The target was a DUF3303 domain-containing protein from Cytophagales, modelled with the sequence: MESADETRRTLTAFNQLPPPAQLTCVWEQGYYLAARPDGAAGLVRIYQVGAFFVEIHFPASSDFVVLRAFRDPMHLQPYLDQIDIQSSLGD

The starting design was a minibinder of 73 residues: MLEEVKKNKVAWFLYKHVRRKFPQFSEEQVVEATYEAFRKAGYLGPSQSDYYYSFAQIVYLLYEIVKYLKENQ

The two are predicted to dock like this:
């Protein structure tokens, strides 16, 4: 397909990619935003990929996996909780 | 103002976040602050329901909401 790069950036097209291609898309086109702990042994990193977000789970001893790709801001809450807005604005 | 804030998924998400993090401000104060931050940025209106928001834009809007609240106490 002649517009594969643009197609890979839409959420629908991203979800149709096989898992290795999803990871490649995130590594080539993603912008790293933040990380959060994931239980005892791993972490989750969130990337912005064009108009949507991708979380990748980094387990302690196995391969990386796409946890979710989304536009819904409900999944951003843990990352916003890390920001100390009160301190930034001076109380 | 409340209806427009509730219809914008990002605005409603930030409204709820601010209500939890800053319980000293009333519902009316936080609705006004959220509405003004999004209106000023051009994100409120019937044709804007599918807006794309980057993480940086969401954080900026959060700062604007809290700044408004502090300036209008």
């Amino acid at each position: 397909m002649e517009s594969a790069d643009e197609t890979r950036r839409t959420l629908t097209a991203f979800n149709q990619l096989p898992p290795p291609a999803q990871l490649t898309c995130v590594w080539e086109q993603g912008y790293y935003l933040a990380a959060r702990p994931d239980g005892a042994a791993g972490l989750v990193r969130i990337y912005q990929v064009g108009a949507f977000f991708v979380e990748i789970h980094f387990p302690a001893s196995s391969d990386f996996v796409v946890l979710r790709a989304f536009r819904d801001p409900m999944h951003l809450q843990p990352y916003l909780d890390q920001i100390d807005i009160q301190s930034s604005l001076g109380d | 103002m409340l209806e427009e804030v509730k219809k914008n998924k990002v605005a409603w998400f930030l409204y709820k976040h601010v209500r939890r993090k800053f319980p000293q401000f009333s519902e009316e104060q936080v609705v006004e602050a959220t509405y003004e931050a999004f209106r000023k940025a051009g994100y409120l209106g019937p044709s804007q329901s599918d807006y794309y928001y980057s993480f940086a834009q969401i954080v900026y809007l959060l700062y604007e909401i809290v700044k408004y609240l502090k300036e209008n106490q």

The site was a largely hydrophobic, mostly helical stretch of the target from Pro73 to Leu89, together with the neighbouring strand residues Leu33, Gln48 and Phe53 and the loop residues Gly50, Ala51 and Arg71. The binder covered it with its second and fourth helices and two loops. Nothing was measured experimentally, and all structures and outcomes described here were computed. Each trial made one replacement in the working design, the best variant up to that point.

The first trial changed binder phenylalanine 55 to alanine. From the fourth helix, its ring had lain against target Leu33, Phe53, Leu76, Tyr79 and Leu80, while its backbone hydrogen-bonded to Gln48. When the replacement was introduced, predicted binding was weakened. The variant could not be placed reliably on the target, but a methyl group presumably left much of this hydrophobic pocket empty.

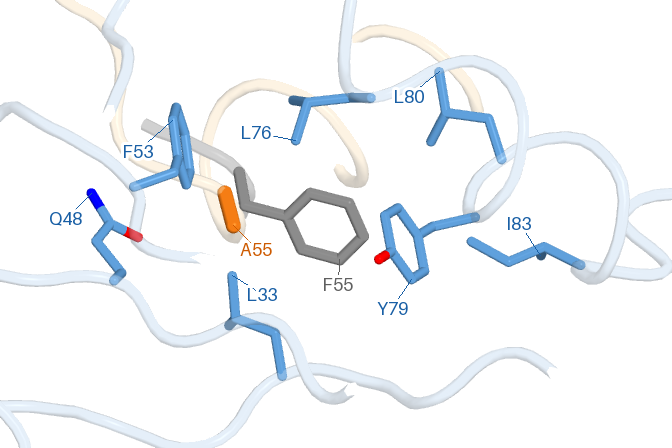
Binder phenylalanine 55 (gray) to alanine (orange), with target residues including Leu33, Phe53, Leu76, Tyr79 and Leu80 in blue. Only one of the repeated predictions is pictured each time, with dashes for its possible hydrogen bonds; a bond that most other predictions lack is treated as absent in the text.

The second trial changed binder tyrosine 51 to arginine, at a loop position that only grazed target Arg71. Against the working design, the variant roughly tied on predicted affinity and was not kept. The arginine found no stable partner, as might be expected at the margin of the site. Elsewhere, binder His17 gained a hydrogen bond to target Gln77, and binder Phe22 lost contact with target Ile85.

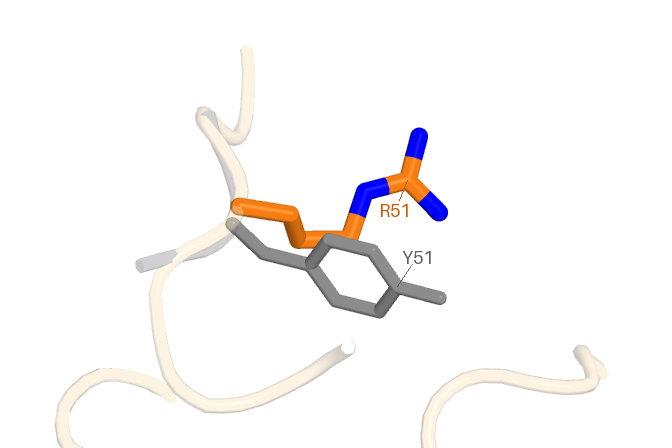
Binder tyrosine 51 to arginine, with no target residue near enough to be drawn.

Next came binder phenylalanine 55 to methionine, which removed the ring from among target Leu33, Phe53, Leu76, Tyr79 and Leu80. Where this replacement was made, computed affinity slipped. No reliable bound arrangement emerged, although the outcome suggested that a flexible hydrophobic chain could not stand in for a broad, rigid ring.

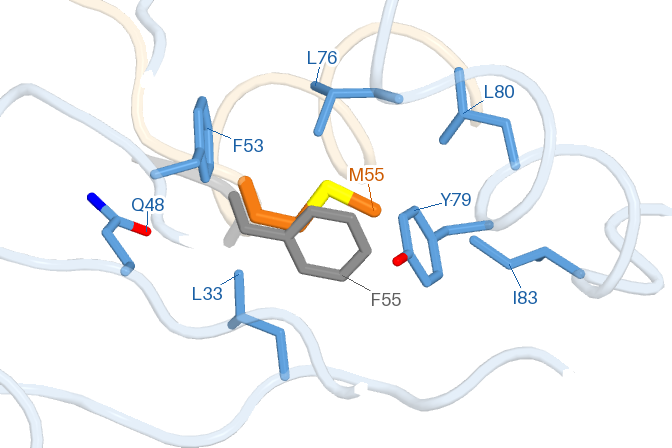
Binder phenylalanine 55 to methionine, among target Leu33, Phe53, Leu76, Tyr79 and Leu80.

The fourth trial changed binder phenylalanine 22 to leucine, in the loop after the second helix, where the ring had rested on target Ile85 and Gln86. Binding was expected to increase, and this variant became the working design. Leucine kept both contacts and also reached target Leu89, while binder Lys21, Phe25 and Tyr63 gained contacts with target Ile85, Leu89 and Ile83, respectively. The smaller, branched side chain may have let the whole region settle closer to these aliphatic residues.

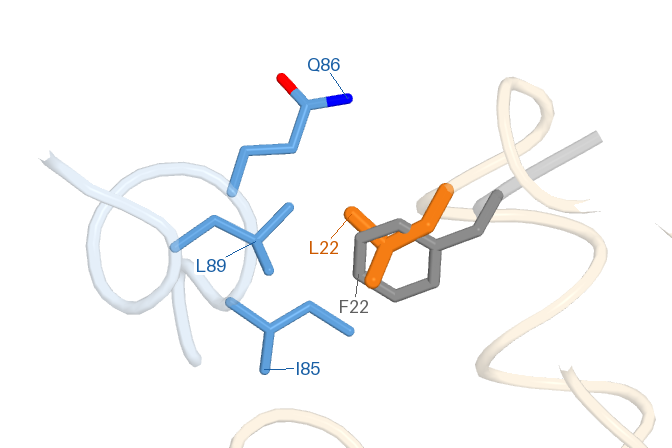
Binder phenylalanine 22 to leucine, beside target Ile85, Gln86 and Leu89.

The adjacent replacement, binder lysine 21 to histidine, altered a second-helix residue that now leaned on target Ile85. Predicted affinity stayed about the same, and lysine was retained. Histidine preserved that contact and added packing and a hydrogen bond with target Asp81. Such a bond may do little more than repay the cost of displacing water.

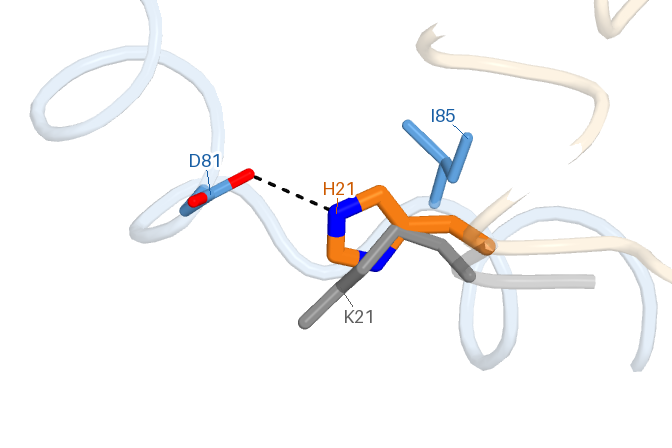
Binder lysine 21 to histidine, with target Asp81 and Ile85.

The sixth trial changed binder leucine 62 to phenylalanine, where the fourth helix met target Ile85. In this variant, modelled recognition of the target was poorer than in the working design. The ring touched both Ile83 and Ile85, but binder Lys21 lost target Ile85, and binder Leu22 lost target Gln86 and Leu89. The added bulk probably disturbed the neighbouring packing.

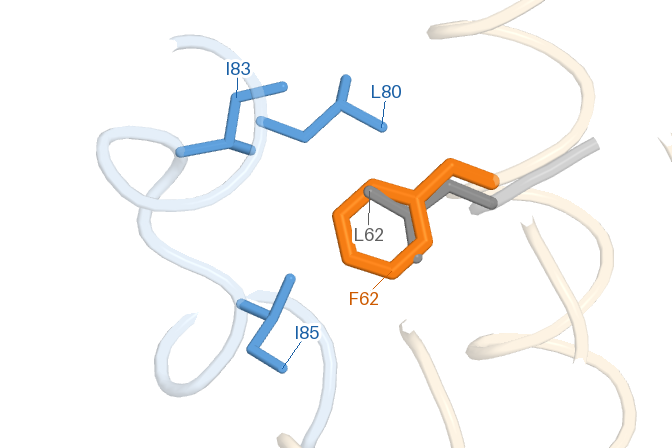
Binder leucine 62 to phenylalanine, near target Leu80, Ile83 and Ile85.

The seventh trial changed binder tyrosine 52 to phenylalanine. In the working design, this loop residue had lain against target Ala51 and Arg71 and hydrogen-bonded to the latter. When the replacement was introduced, predicted binding improved, and it was carried forward alongside Leu22. The new ring contacted Gln48, Ala51, Phe52, Phe53 and Arg71 of the target, and binder Asp50 gained a backbone hydrogen bond to target Arg71. With no hydroxyl needing a polar partner, the ring apparently sat more snugly against the target's strands.

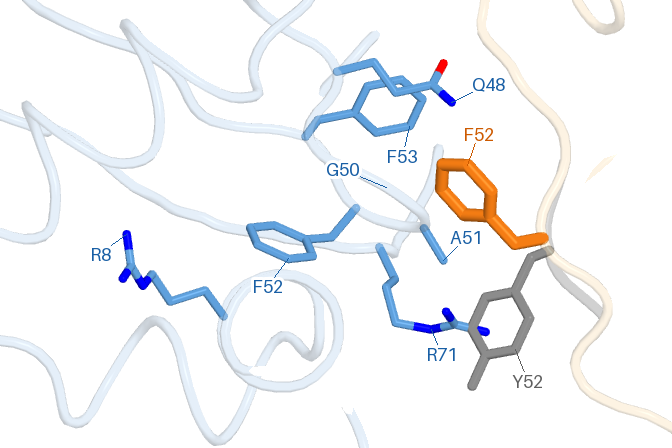
Binder tyrosine 52 to phenylalanine, with target Gln48, Ala51, Phe52, Phe53 and Arg71.

Binder tyrosine 51 to arginine was then tried in this new background, where the tyrosine had no persistent contact with the target. The variant won on predicted affinity, and Arg51 joined the working design. The arginine merely brushed target Arg71, so the contacts did not explain the gain. Since the same replacement had earlier been neutral, its effect seemed to depend on the intervening changes.

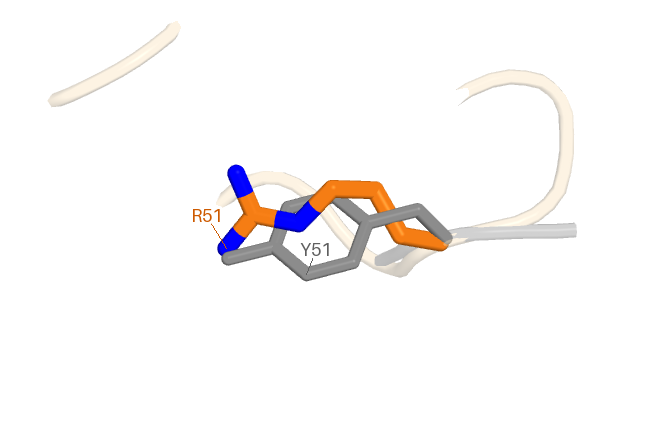
Binder tyrosine 51 to arginine, with no target residue within drawing distance.

The ninth trial changed binder phenylalanine 52 to tryptophan, enlarging the ring that lay against target Gln48, Ala51, Phe52, Phe53 and Arg71. With this replacement, computed affinity fell. Tryptophan kept all those neighbours and hydrogen-bonded to the backbone of Ala51, while binder Phe55 gained contact with target Phe53. The contacts did not account for the loss, though the larger ring may have fitted with some strain.

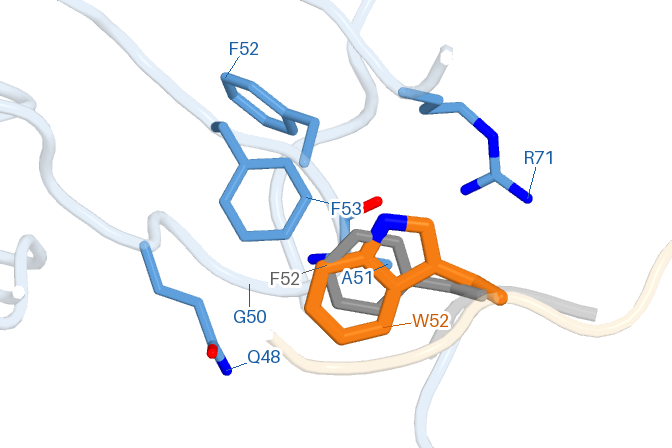
Binder phenylalanine 52 to tryptophan, with target Gln48, Ala51, Phe52, Phe53 and Arg71.

In the second helix, binder valine 10 to phenylalanine altered a residue that touched only target Pro73. Binding was expected to decrease relative to the working design. The ring reached nothing beyond Pro73, and binder Phe55 lost contact with target Leu76, suggesting that bulk at this edge unsettled the central packing.

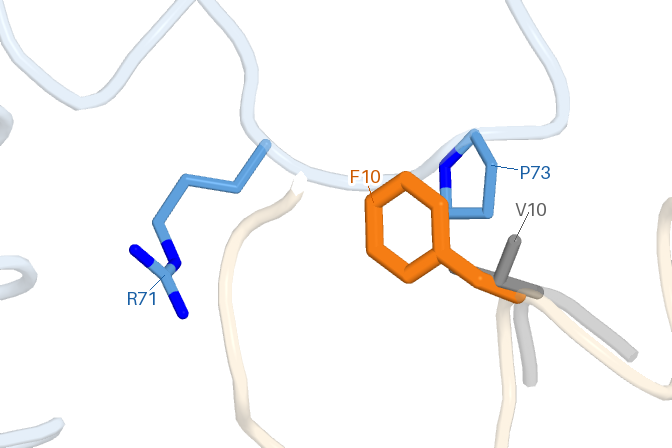
Binder valine 10 to phenylalanine, near target Arg71 and Pro73.

The eleventh trial changed binder glutamine 73 to leucine at the C-terminus, which had no lasting contact with the target. Predicted affinity went down. Leucine was equally unengaged, and although binder Phe55 gained contact with target Phe53, nothing at the interface clearly explained the decline.

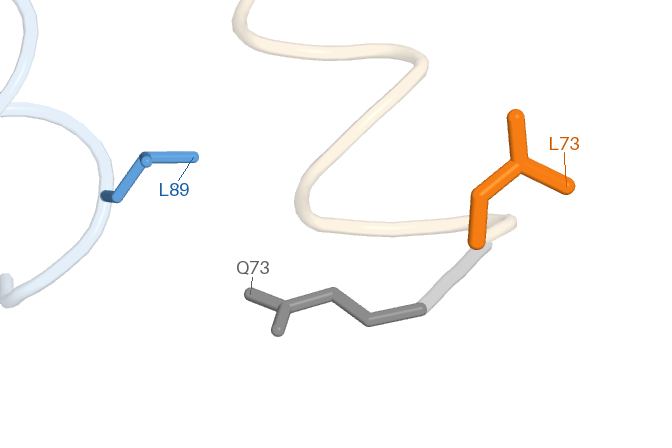
Binder glutamine 73 to leucine, with target Leu89.

The twelfth trial changed binder phenylalanine 55 to threonine, the ring at this stage resting on target Leu33, Leu76, Tyr79 and Leu80. Modelled recognition of the target was far poorer than in the working design. Threonine touched target Leu33 and Phe53 but none of the helical residues. A short, partly polar side chain seemed unable to span the pocket from strand to helix.

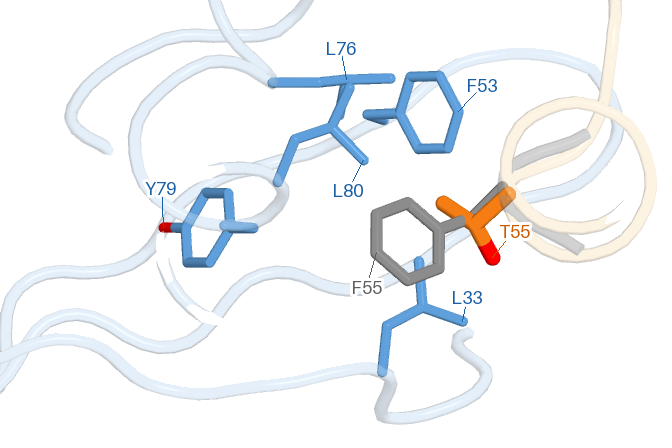
Binder phenylalanine 55 to threonine, among target Leu33, Phe53, Leu76, Tyr79 and Leu80.

Binder phenylalanine 13 to aspartate followed, at a second-helix position that had covered target Pro73, Met74, Leu76, Gln77 and Leu80. When this was introduced into the working design, predicted binding was weakened. Aspartate gave up that packing and lay close to the like charge of target Asp72. Binder Phe55 also lost target Leu80, although binder His17 and Ile58 picked up target Asp81 and Pro73, respectively. Lost hydrophobic burial and charge repulsion probably both contributed.

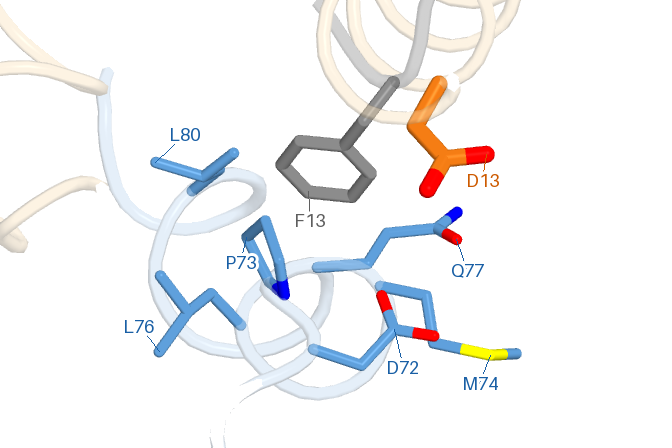
Binder phenylalanine 13 to aspartate, with target Asp72, Pro73, Met74, Leu76, Gln77 and Leu80.

The fourteenth trial changed binder glutamate 27 to lysine, at a third-helix position with no regular partner on the target. The variant essentially tied with the working design on predicted affinity and was not adopted. Lysine likewise made no stable contact, so the reversed charge was probably too remote to matter.

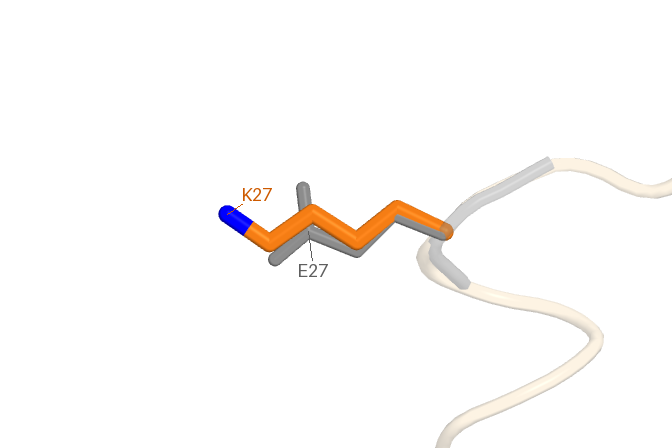
Binder glutamate 27 to lysine, with no target residue close enough to show.

The fifteenth trial changed binder phenylalanine 52 to isoleucine, removing the ring that met target Gln48, Ala51, Phe52, Phe53 and Arg71. Where this replacement was made, computed affinity dropped sharply. Isoleucine only skimmed Ala51 and Arg71. Although hydrophobic, it apparently lacked the reach and flat face that this surface required.

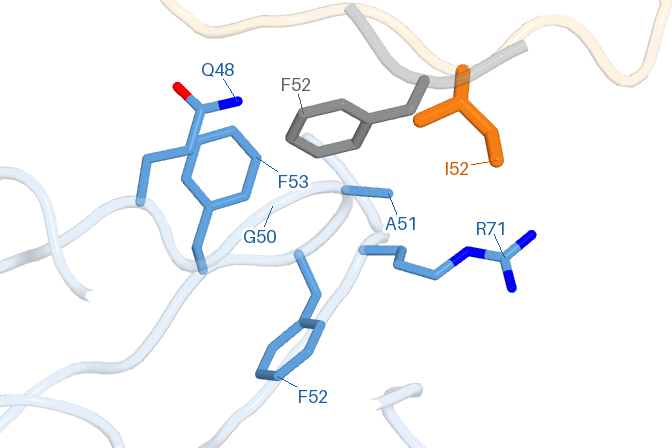
Binder phenylalanine 52 to isoleucine, with target Gln48, Ala51, Phe52, Phe53 and Arg71.

Binder phenylalanine 52 to leucine exchanged the same ring, with the same target neighbours, for a side chain that branches farther from the backbone. Binding was expected to decrease greatly. Leucine left those neighbours and lay against target Thr7, while binder Phe55 gained contact with target Phe53. This again suggested that aromatic shape, beyond hydrophobicity alone, held the residue in place.

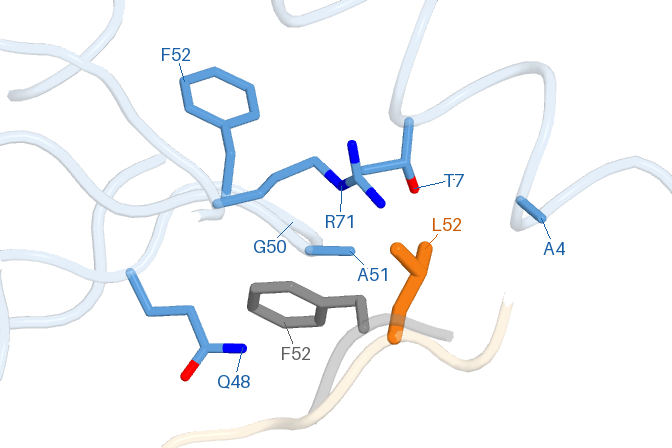
Binder phenylalanine 52 to leucine, with target Ala4, Thr7, Gln48, Ala51, Phe52 and Arg71.

The seventeenth trial changed binder valine 10 to tyrosine, at the contact with target Pro73. Predicted affinity went down. Like phenylalanine before it, tyrosine touched Pro73 and gained no further partner, consistent with a position better suited to a compact side chain.

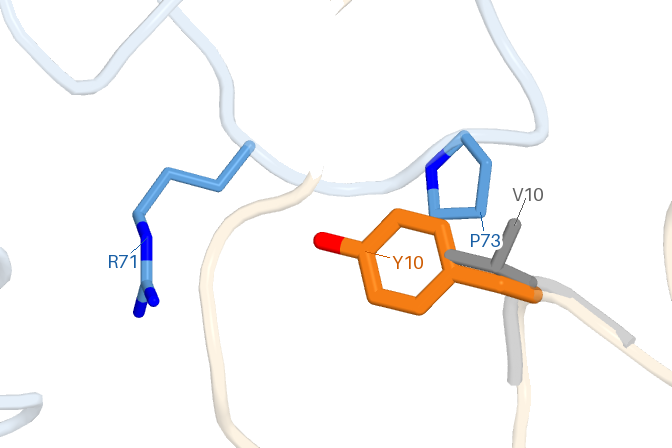
Binder valine 10 to tyrosine, near target Arg71 and Pro73.

In the fourth helix, binder isoleucine 58 to phenylalanine enlarged a residue that had rested on target Leu80. Modelled recognition was poorer than in the working design. The ring reached target Pro73 and Leu76 as well as Leu80, and binder His17 gained contact with target Asp81. These additions did not explain the loss, though the ring may have crowded binder Phe13 and Phe55, which already occupied that surface.

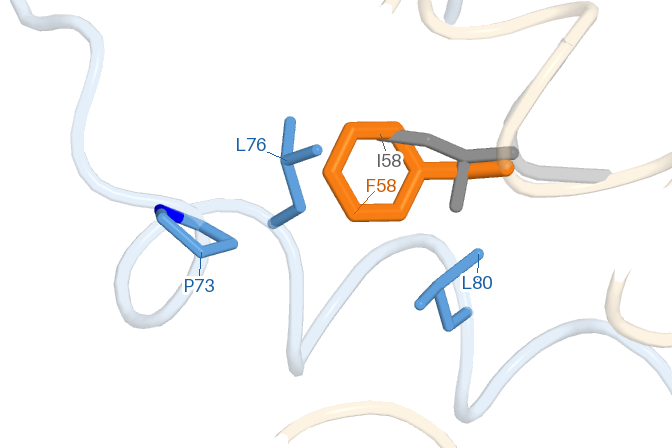
Binder isoleucine 58 to phenylalanine, with target Pro73, Leu76 and Leu80.

The nineteenth trial changed binder phenylalanine 52 to tyrosine, returning a hydroxyl to the ring that contacted target Gln48, Ala51, Phe52, Phe53 and Arg71. When it was introduced, predicted binding was greatly weakened. Tyrosine hydrogen-bonded to Gln48 and packed only against Gln48 and Ala51. In agreement with the seventh trial, satisfying the hydroxyl appeared to draw the ring away from the target's aromatic residues.

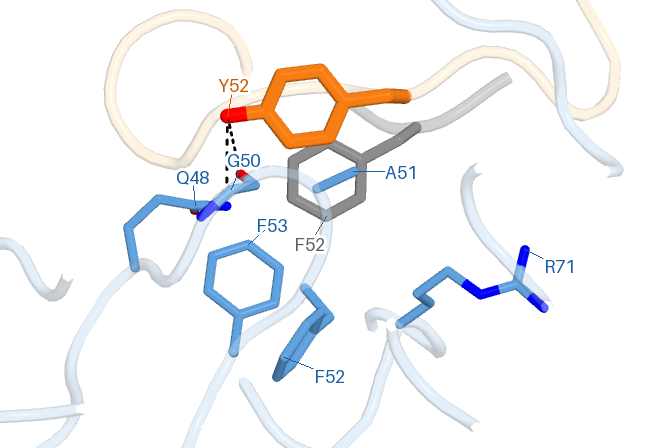
Binder phenylalanine 52 to tyrosine, with target Gln48, Ala51, Phe52, Phe53 and Arg71.

The best design overall combined phenylalanine 22 to leucine, tyrosine 52 to phenylalanine and tyrosine 51 to arginine. It was predicted to bind far better than the starting design, and its interface was modelled with confidence.

Its sequence was: MLEEVKKNKVAWFLYKHVRRKLPQFSEEQVVEATYEAFRKAGYLGPSQSDRFYSFAQIVYLLYEIVKYLKENQ

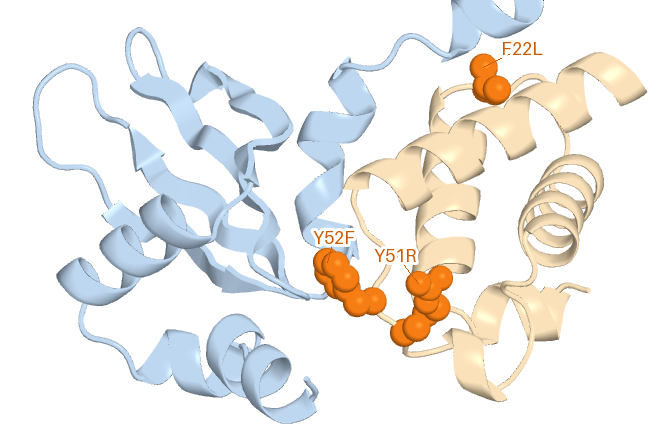
The final complex, with the target in pale blue, the binder in pale orange and the side chains that differ from the start as orange spheres.

Taken together, the predictions favored a binder anchored by phenylalanines at positions 13, 52 and 55. Binder Phe55 bridged target Leu33 and the helical Leu76, Tyr79 and Leu80, a role that alanine, methionine and threonine did not fill. Binder Phe13 covered the target from Pro73 to Leu80, where an acidic replacement near Asp72 was disfavored. At binder position 52, a plain phenyl ring against target Phe52 and Phe53 was preferred to tryptophan, and strongly preferred to leucine, isoleucine or, in the final background, tyrosine.

Around these anchors, the predictions favored compact aliphatic side chains on the binder: Val10 against target Pro73, Ile58 against Leu80, and Leu22 and Leu62 against Ile85. Aromatic rings fared worse at each of these positions, even where they touched more of the target. Away from the main packing, binder Arg51 was favored only in the later background and glutamine was preferred to leucine at the C-terminus, in both cases for unclear reasons. New side-chain hydrogen bonds at binder positions 21 and 52 brought no predicted benefit, and giving up close hydrophobic packing to obtain one was disfavored.